# Tuning a minibinder against a bacterial DUF5615 protein

An aspartate juts from a helix of our target, a bacterial DUF5615 domain-containing protein, placing a negative charge just one turn from an oily valine and leucine. Our 90-residue minibinder faces both kinds of chemistry. Every structure and outcome here is computed, and no binding has been measured.

Target sequence: MKLLLDHNLSPKLVSRLADLYPGSSHVYLLGLETADDRAVWEYARQGGYTVVSKDSDYNDLSVLLGFPPKLVWIRRGNCSVREIEAILRVHHAEVASFLENPESGMLILL

Starting binder: GASLAYIMPRAELVAEGTSPEVRRAVRRELREVLAERRRRARSDRDEVELLVRFLKRAAKRILRRLDDPAFEAFARRWIADLDAILEALR

Predicted structure:
């Protein structure tokens, strides 16, 4: 399960979550920090990433274009890096189950 | 605590066998519904509920306009999943 974290999430999460989500990256680390959302979406599709975001802009892409890639949408208010890390750790089994579901393209964590 | 919600945003991928006309109608309806949702959404809670309600509305509109058995089967499952999400949000 490798994640592509958008610009609203800290790139520190890549190393912090490497035990549960090996091979994950961040738009900054991939040189995509100024790319539009459609370009990031396509990169994730071709690279076999799951997109993780706090933005609603990727939901529209998920709904209109479908999966792959799949989307994990975090709908929490302001969260520290440690709080986001905890969310993704606590829900790791749920994310794994979601990625194996052939009919689901979006997981919302509230 | 976090709540888990499942959304099936994909008609073209799940409803194999649907006609190109139905797939185009699904895409058009989803674009219109998402645009309206974004104009109406004012809070995080409202955004999730509005998305789910609007996706359900789009599925029902397409069912009324187009007679396609593959889409009908997919849409029934899709609406059931969306209803389960609405129940979980209560």
């Amino acid at each position: 399960m490798k994640l592509l974290l958008d610009h609203n999430l800290s790139p520190k999460l890549v190393s912090r979550l490497a035990d549960l989500y090996p091979g994950s990256s961040h738009v900054y680390l991939l040189g995509l920090e100024t790319a539009d959302d459609r370009a990031v979406w396509e990169y994730a599709r071709q690279g076999g990433y799951t997109v993780v975001s706090k933005d609603s802009d990727y939901n529209d892409l998920s709904v209109l274009l479908g999966f792959p890639p799949k989307l994990v949408w975090i709908r929490r208010g302001n969260c520290s890096v440690r709080e986001i890390e905890a969310i993704l750790r606590v829900h790791h089994a749920e994310v794994a189950s979601f990625l194996e579901n052939p009919e689901s393209g979006m997981l919302i964590l509230l | 605590g976090a709540s888990l919600a499942y959304i099936m945003p994909r008609a073209e991928l799940v409803a194999e066998g649907t006609s190109p006309e139905v797939r185009r109608a699904v895409r058009r309806e989803l674009r219109e519904v998402l645009a309206e949702r974004r104009r109406r959404a004012r809070s995080d809670r409202d955004e999730v509920e509005l998305l789910v309600r609007f996706l359900k509305r789009a599925a029902k509109r397409i069912l009324r306009r187009l007679d396609d058995p593959a889409f009908e089967a997919f849409a029934r499952r899709w609406i059931a999943d969306l209803d389960a999400i609405l129940e979980a949000l209560r």

All mutations are in the binder. Each variant is built on the best design so far, the template, which carries forward unless beaten.

## L34Q

Binder L34, in helix 2, rests against target D60, V63 and L64. Set against the template, L34Q is predicted to bind far worse. No reliable pose emerges, probably because a polar amide suits the valine and leucine poorly.

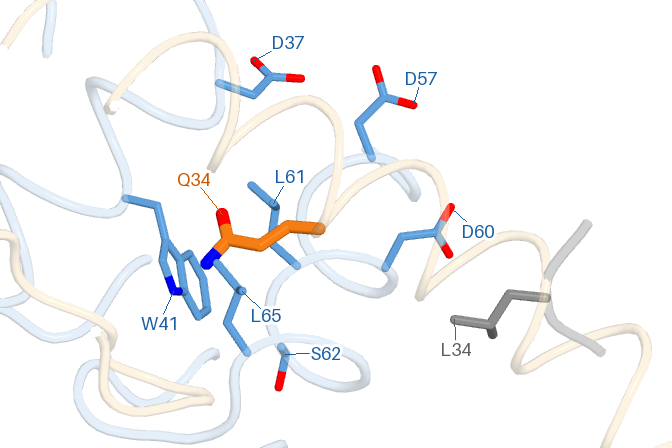
L34Q on the template's pose, with the old side chain gray, the new one orange and target residues, including D57, D60 and L61, blue. Only one of the repeated predictions is pictured each time, with dashes for its possible hydrogen bonds; only those that persist from model to model count as bonds in the text.

## E47Q

Binder E47, in helix 3, forms a salt bridge with target R75. Grafting on E47Q leaves the predicted grip about the same. Glutamine only grazes target S56 and W73, and binder D44 also loses R75. New contacts from binder M8 to target E103 and G105 may compensate.

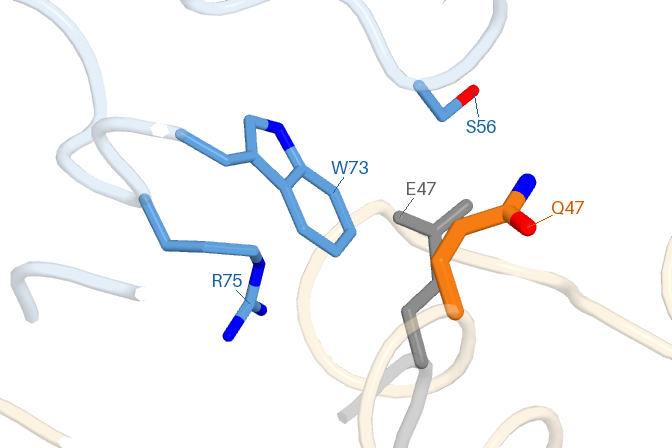
E47Q beside target S56, W73 and R75.

## L34R

L34R puts a positive charge where leucine meets target D60, V63 and L64. The computed outcome is strongly negative, with no dependable pose. Any attraction to D60 apparently cannot replace the nonpolar packing.

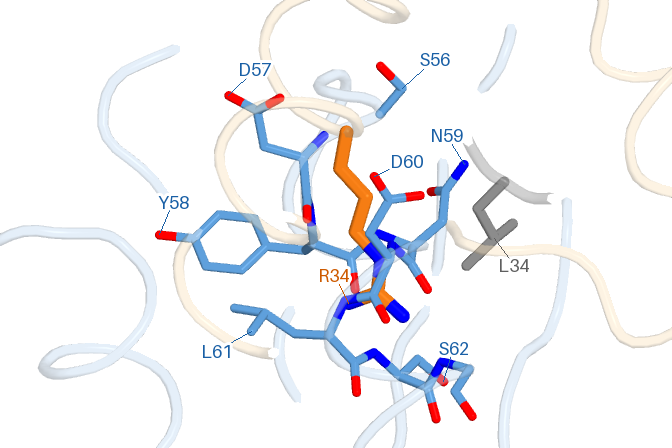
L34R on the template's pose, near target D57, D60 and V63.

## G1S+L34K+R77L

Binder G1 brushes target R76 and L110, L34 covers the target's D60, V63 and L64, and R77 pairs with target E103. With G1S+L34K+R77L installed, binding is expected to weaken. The pose is uncertain. Losing leucine is a plausible cause, though it is not isolated here.

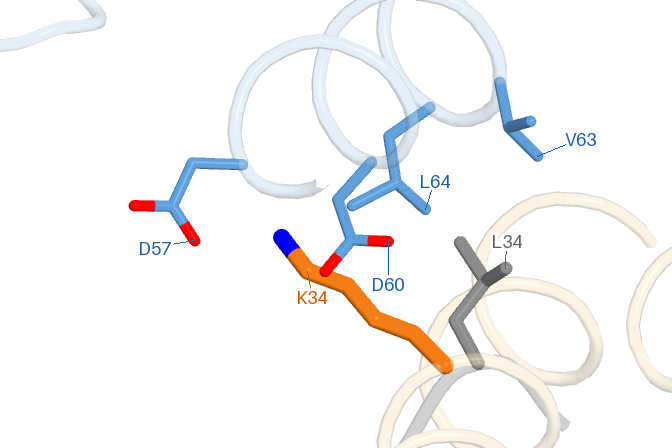
L34K on the template's pose, near target D60, V63 and L64.

## I7A+M8K+L13M

Binder I7 and M8 lightly touch target S104 and E103, respectively, while L13 has no steady partner. Compared with the template, I7A+M8K+L13M is predicted to be far inferior. It cannot be placed confidently, and those sparse original contacts don't explain why.

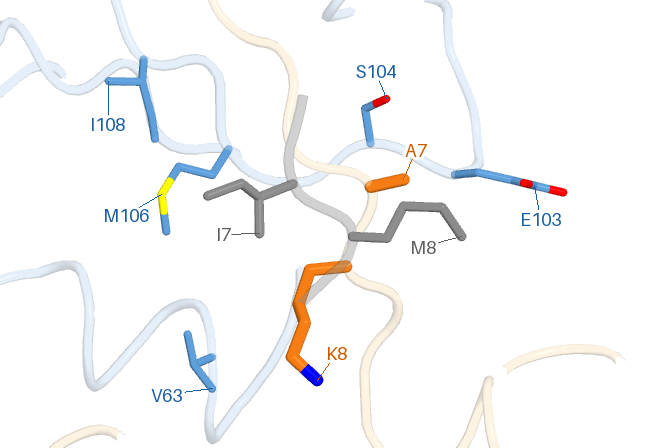
M8K and I7A near target E103, S104 and M106.

## M8G+R10H+R38K

Binder M8 grazes target E103, R10 leans on target F67, and R38 bridges target D57 and D60. Adding M8G+R10H+R38K leaves the modelled grip essentially unchanged. The lysine keeps only the D60 bridge, while the histidine meets target V63 and hydrogen-bonds to the S62 backbone. Gains and losses may cancel.

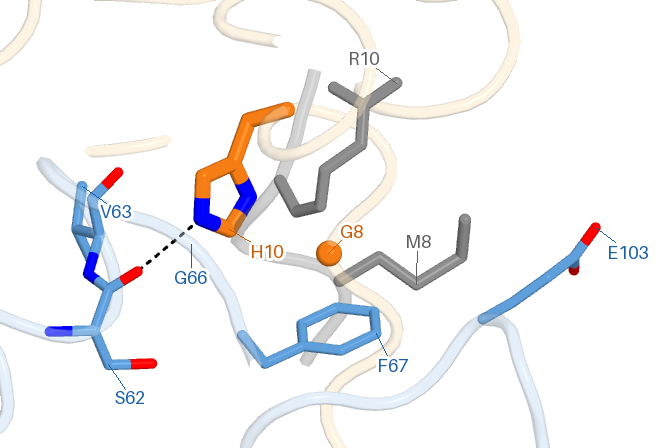
R10H and M8G with target S62, V63, F67 and E103.

## S3T

Binder S3, in the strand, skims target I108 and L109. The computed effect of S3T is strongly positive, making this the new template. Threonine hydrogen-bonds to target H91 and E94 and nestles against E94 and L109. Its branched shape favors strands, and its extra methyl probably adds packing while the hydroxyl serves the polar partners.

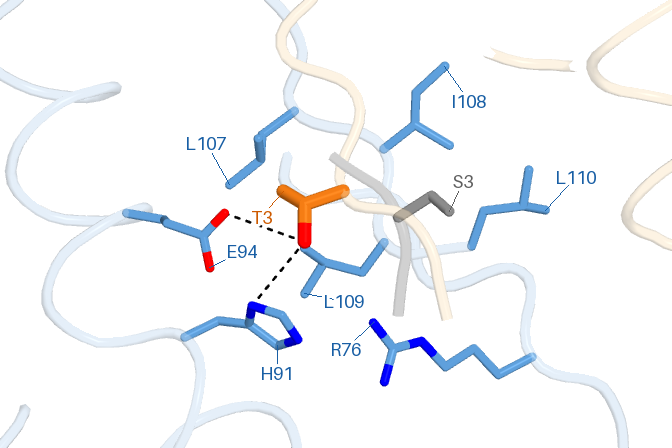
S3T among target H91, E94 and L109.

## I7T+E12M+R38I

Binder I7 touches target E103, E12 has no steady contact, and R38 meets target S56, D57 and D60. With I7T+E12M+R38I in place, predicted binding is much poorer. No trustworthy pose remains. Isoleucine cannot form arginine's two salt bridges, a likely cost, although the other mutations may contribute.

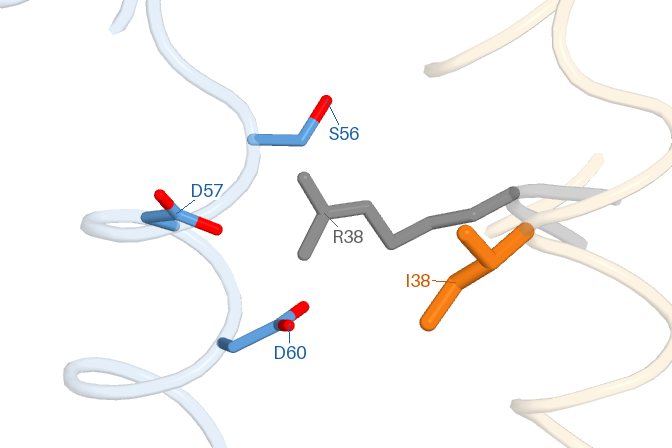
R38I on the template's pose, near target S56, D57 and D60.

## Y6F+L34V+K60R

Binder Y6 pairs its backbone with target M106, L34 sits on target D60, V63 and L64, and K60 lacks a steady partner. Y6F+L34V+K60R is predicted to bind better than the template, and replaces it.

Phenylalanine keeps the backbone bond, adds another to target G105, and presses against M106 and I108. Valine retains leucine's partners, and the arginine makes no lasting contact. Binder M8 also gains target F67, E103 and G105. A snugger strand may explain the gain, but no single mutation can claim it.

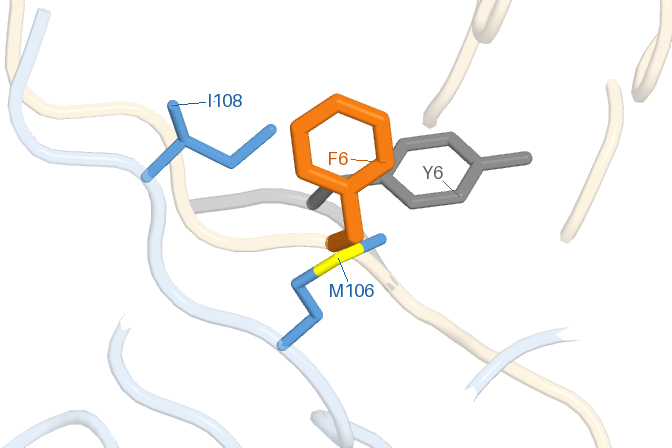
Y6F beside target M106 and I108.

## P9W

Binder P9, in a loop, shares a backbone hydrogen bond with target F67. Grafting on P9W loosens the predicted grip. Tryptophan keeps that bond and reaches target G66, but binder R10 and V14 lose target P102 and L65, respectively. Proline's rigidity may hold its neighbors in position.

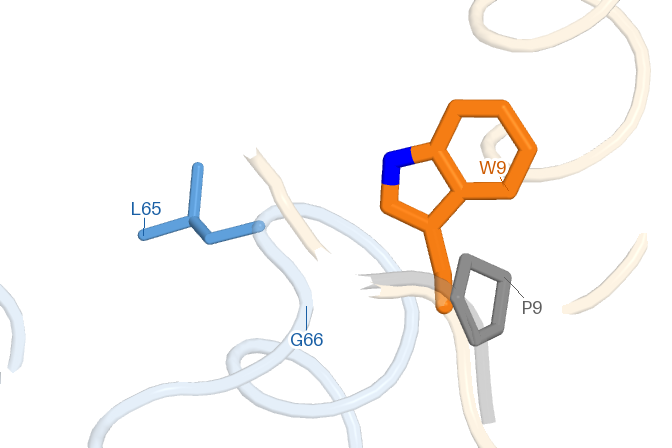
P9W beside target L65 and G66.

## R37T

Binder R37, in helix 2, hydrogen-bonds to target N59 and forms a salt bridge with D60. R37T computes as positive for binding and joins the template. Threonine has no steady target partner, so the contacts don't explain the improvement.

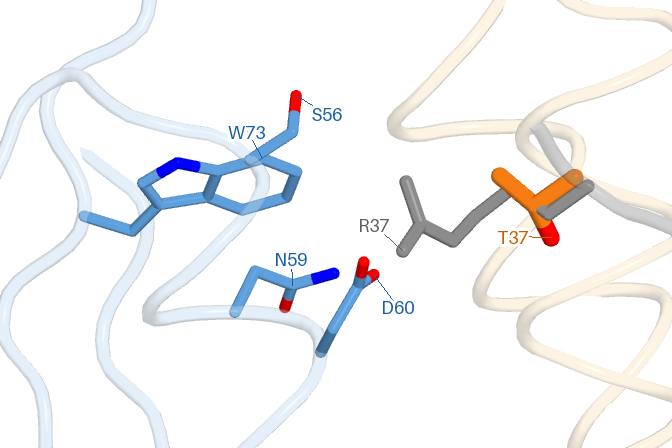
R37T with target N59 and D60.

## T3S+A11I+D44L

Binder T3 engages target E94 and L109, A11 bonds to the target's F67 backbone, and D44 pairs with target R75. With T3S+A11I+D44L installed, binding is expected to be far weaker. The pose is unresolved. Undoing S3T probably hurts, and the lost salt bridge may add to the cost.

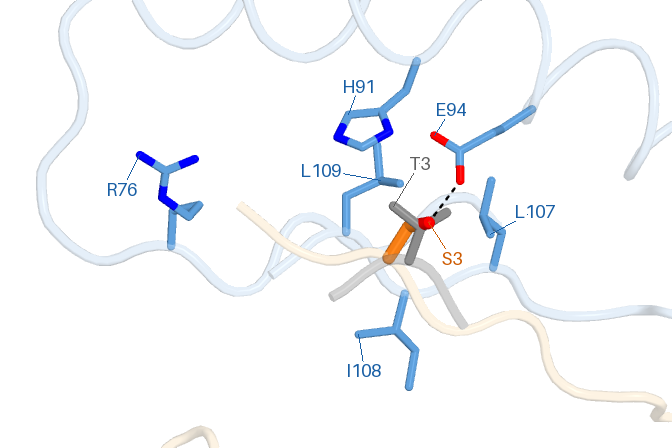
T3S near target H91, E94 and L109.

## D44T

D44T alone removes a helix 3 charge that pairs with target R75. Set against the template, its predicted binding is inferior. Threonine still touches and hydrogen-bonds to R75, but binder R45 and V48 lose target L110. A neutral hydroxyl may anchor this helix less well.

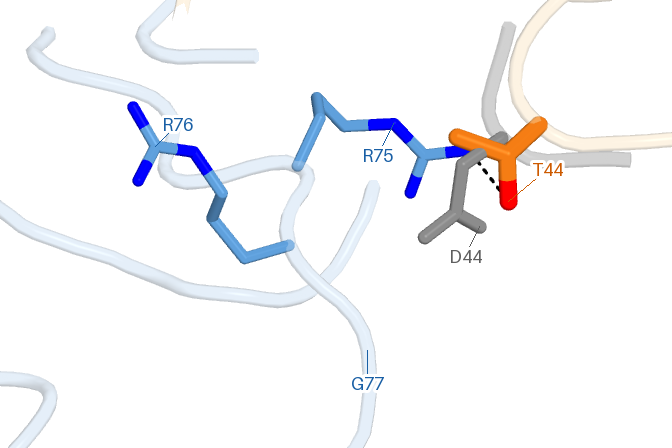
D44T beside target R75, R76 and G77.

## V33L+R38K+D44Q

Binder V33 grazes target V63, R38 bridges target D57 and D60, and D44 pairs with target R75. Introducing V33L+R38K+D44Q greatly loosens the modelled grip. Lysine holds only D57, and neither leucine nor glutamine finds a steady partner. Thinning the charge pairing at two sites is a plausible cause.

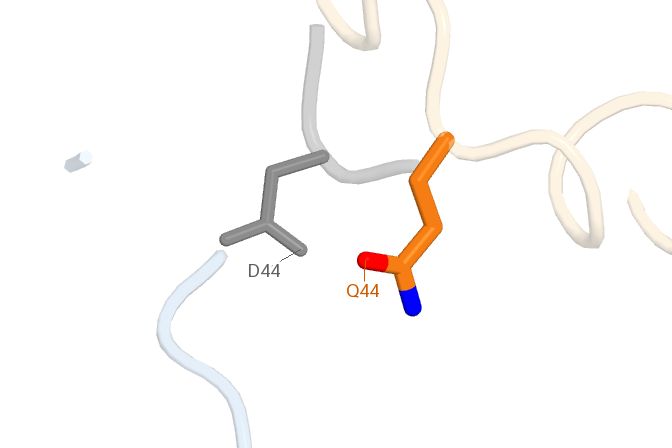
D44Q with the template laid onto the variant's pose and no target residue close enough to draw.

## L51S

Binder L51, in helix 3, lies against target M106. The computed result for L51S is sharply negative. Serine merely brushes target N59, and the helix loses contacts with target S56 and L110. It is probably too small and polar to fill leucine's place.

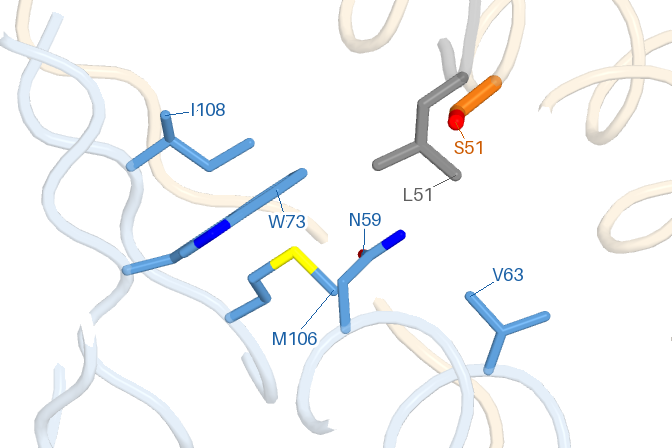
L51S with target N59, W73 and M106.

## F6W

Binder F6 contacts target M106 and I108, with backbone bonds to G105 and M106. With F6W installed, the binder is predicted to be far inferior. Tryptophan keeps the packing but loses both bonds, suggesting that its larger ring pushes the backbones apart.

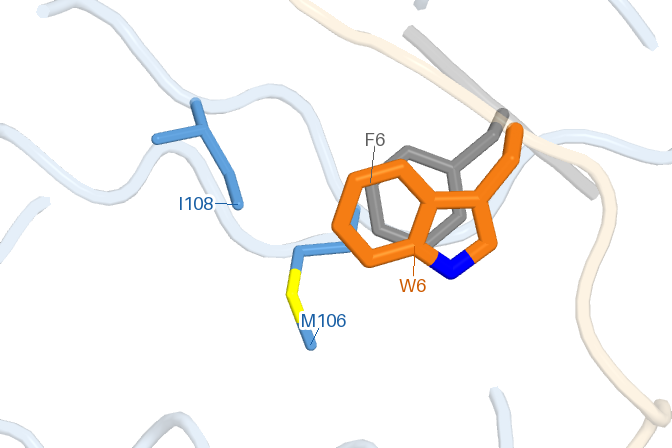
F6W beside target M106 and I108.

## L4K

Binder L4 pairs its backbone with target I108. Next to the template, L4K is predicted to bind much less well. Its backbone bond moves to target L110, which suggests that the strands have slipped out of their original alignment.

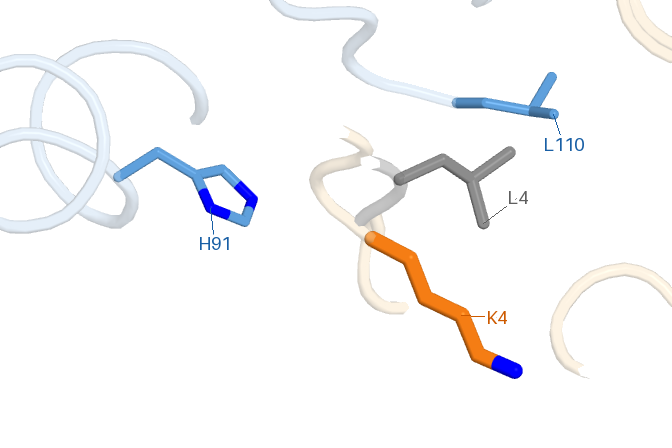
L4K near target H91 and L110, with the template laid onto the variant's pose.

## L51F

L51F enlarges the leucine resting on target M106. This graft weakens the predicted hold. Phenylalanine keeps M106 and adds target N59 and W73, but binder R31 and V34 lose their contacts with the target's V63/L64 patch. The extra bulk may displace helix 2.

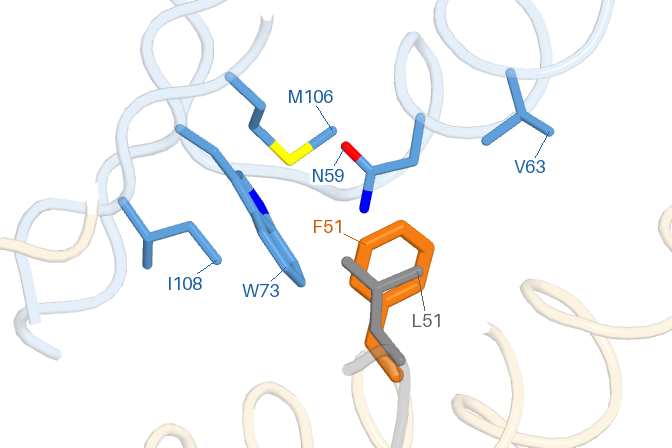
L51F among target N59, W73 and M106.

## V34K

Binder V34 covers target D60, V63 and L64. The computed effect of V34K is strongly negative. Lysine forms a salt bridge with D60, but the packing disappears and binder R38 loses its own D60 bridge. It seems to give up nonpolar contact only to compete for an occupied charge.

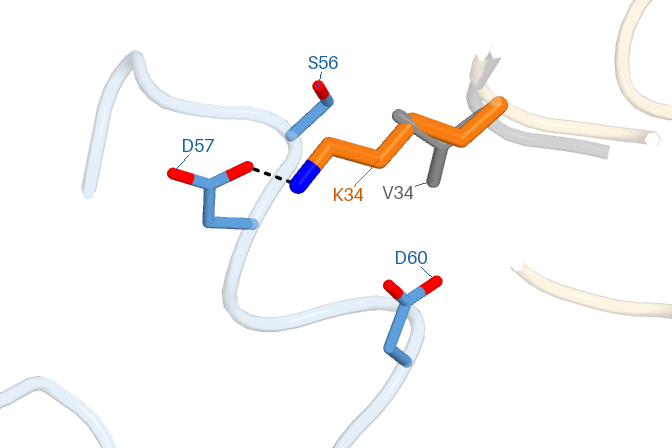
V34K near target S56, D57 and D60, with the template laid onto the variant's pose.

## S3T+Y6F+L34V+R37T+K60R

These mutations make up the best design overall, predicted to bind far better than the start and with a confidently modelled interface.

Final binder: GATLAFIMPRAELVAEGTSPEVRRAVRRELREVVAETRRRARSDRDEVELLVRFLKRAARRILRRLDDPAFEAFARRWIADLDAILEALR

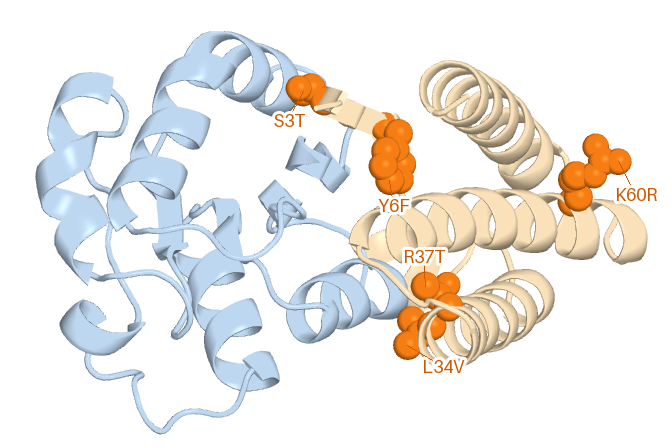
The final complex, with the target pale blue, the binder pale orange and side chains that differ from the start as orange spheres.

## What this target wants

The predictions favor a binder strand paired along target G105 to L110. Threonine suits binder position 3, beside target E94 and L109, while leucine beats lysine at 4, and phenylalanine beats tryptophan at 6. In the following loop, proline is preferred to tryptophan at 9.

On the binder's helices, they favor modest nonpolar side chains: valine or leucine at 34 against target V63 and L64, and leucine at 51 against target M106. Around these sit charge pairs, from binder R38 to target D57 and D60, and from binder D44 and E47 to target R75. Not every bridge is needed, since glutamine is tolerated at 47 and threonine outperforms arginine at 37.

For predicted binding, avoid polar or charged residues at binder position 34, a small polar or bulky aromatic residue at 51, and mutations that disturb the strand's backbone pairing.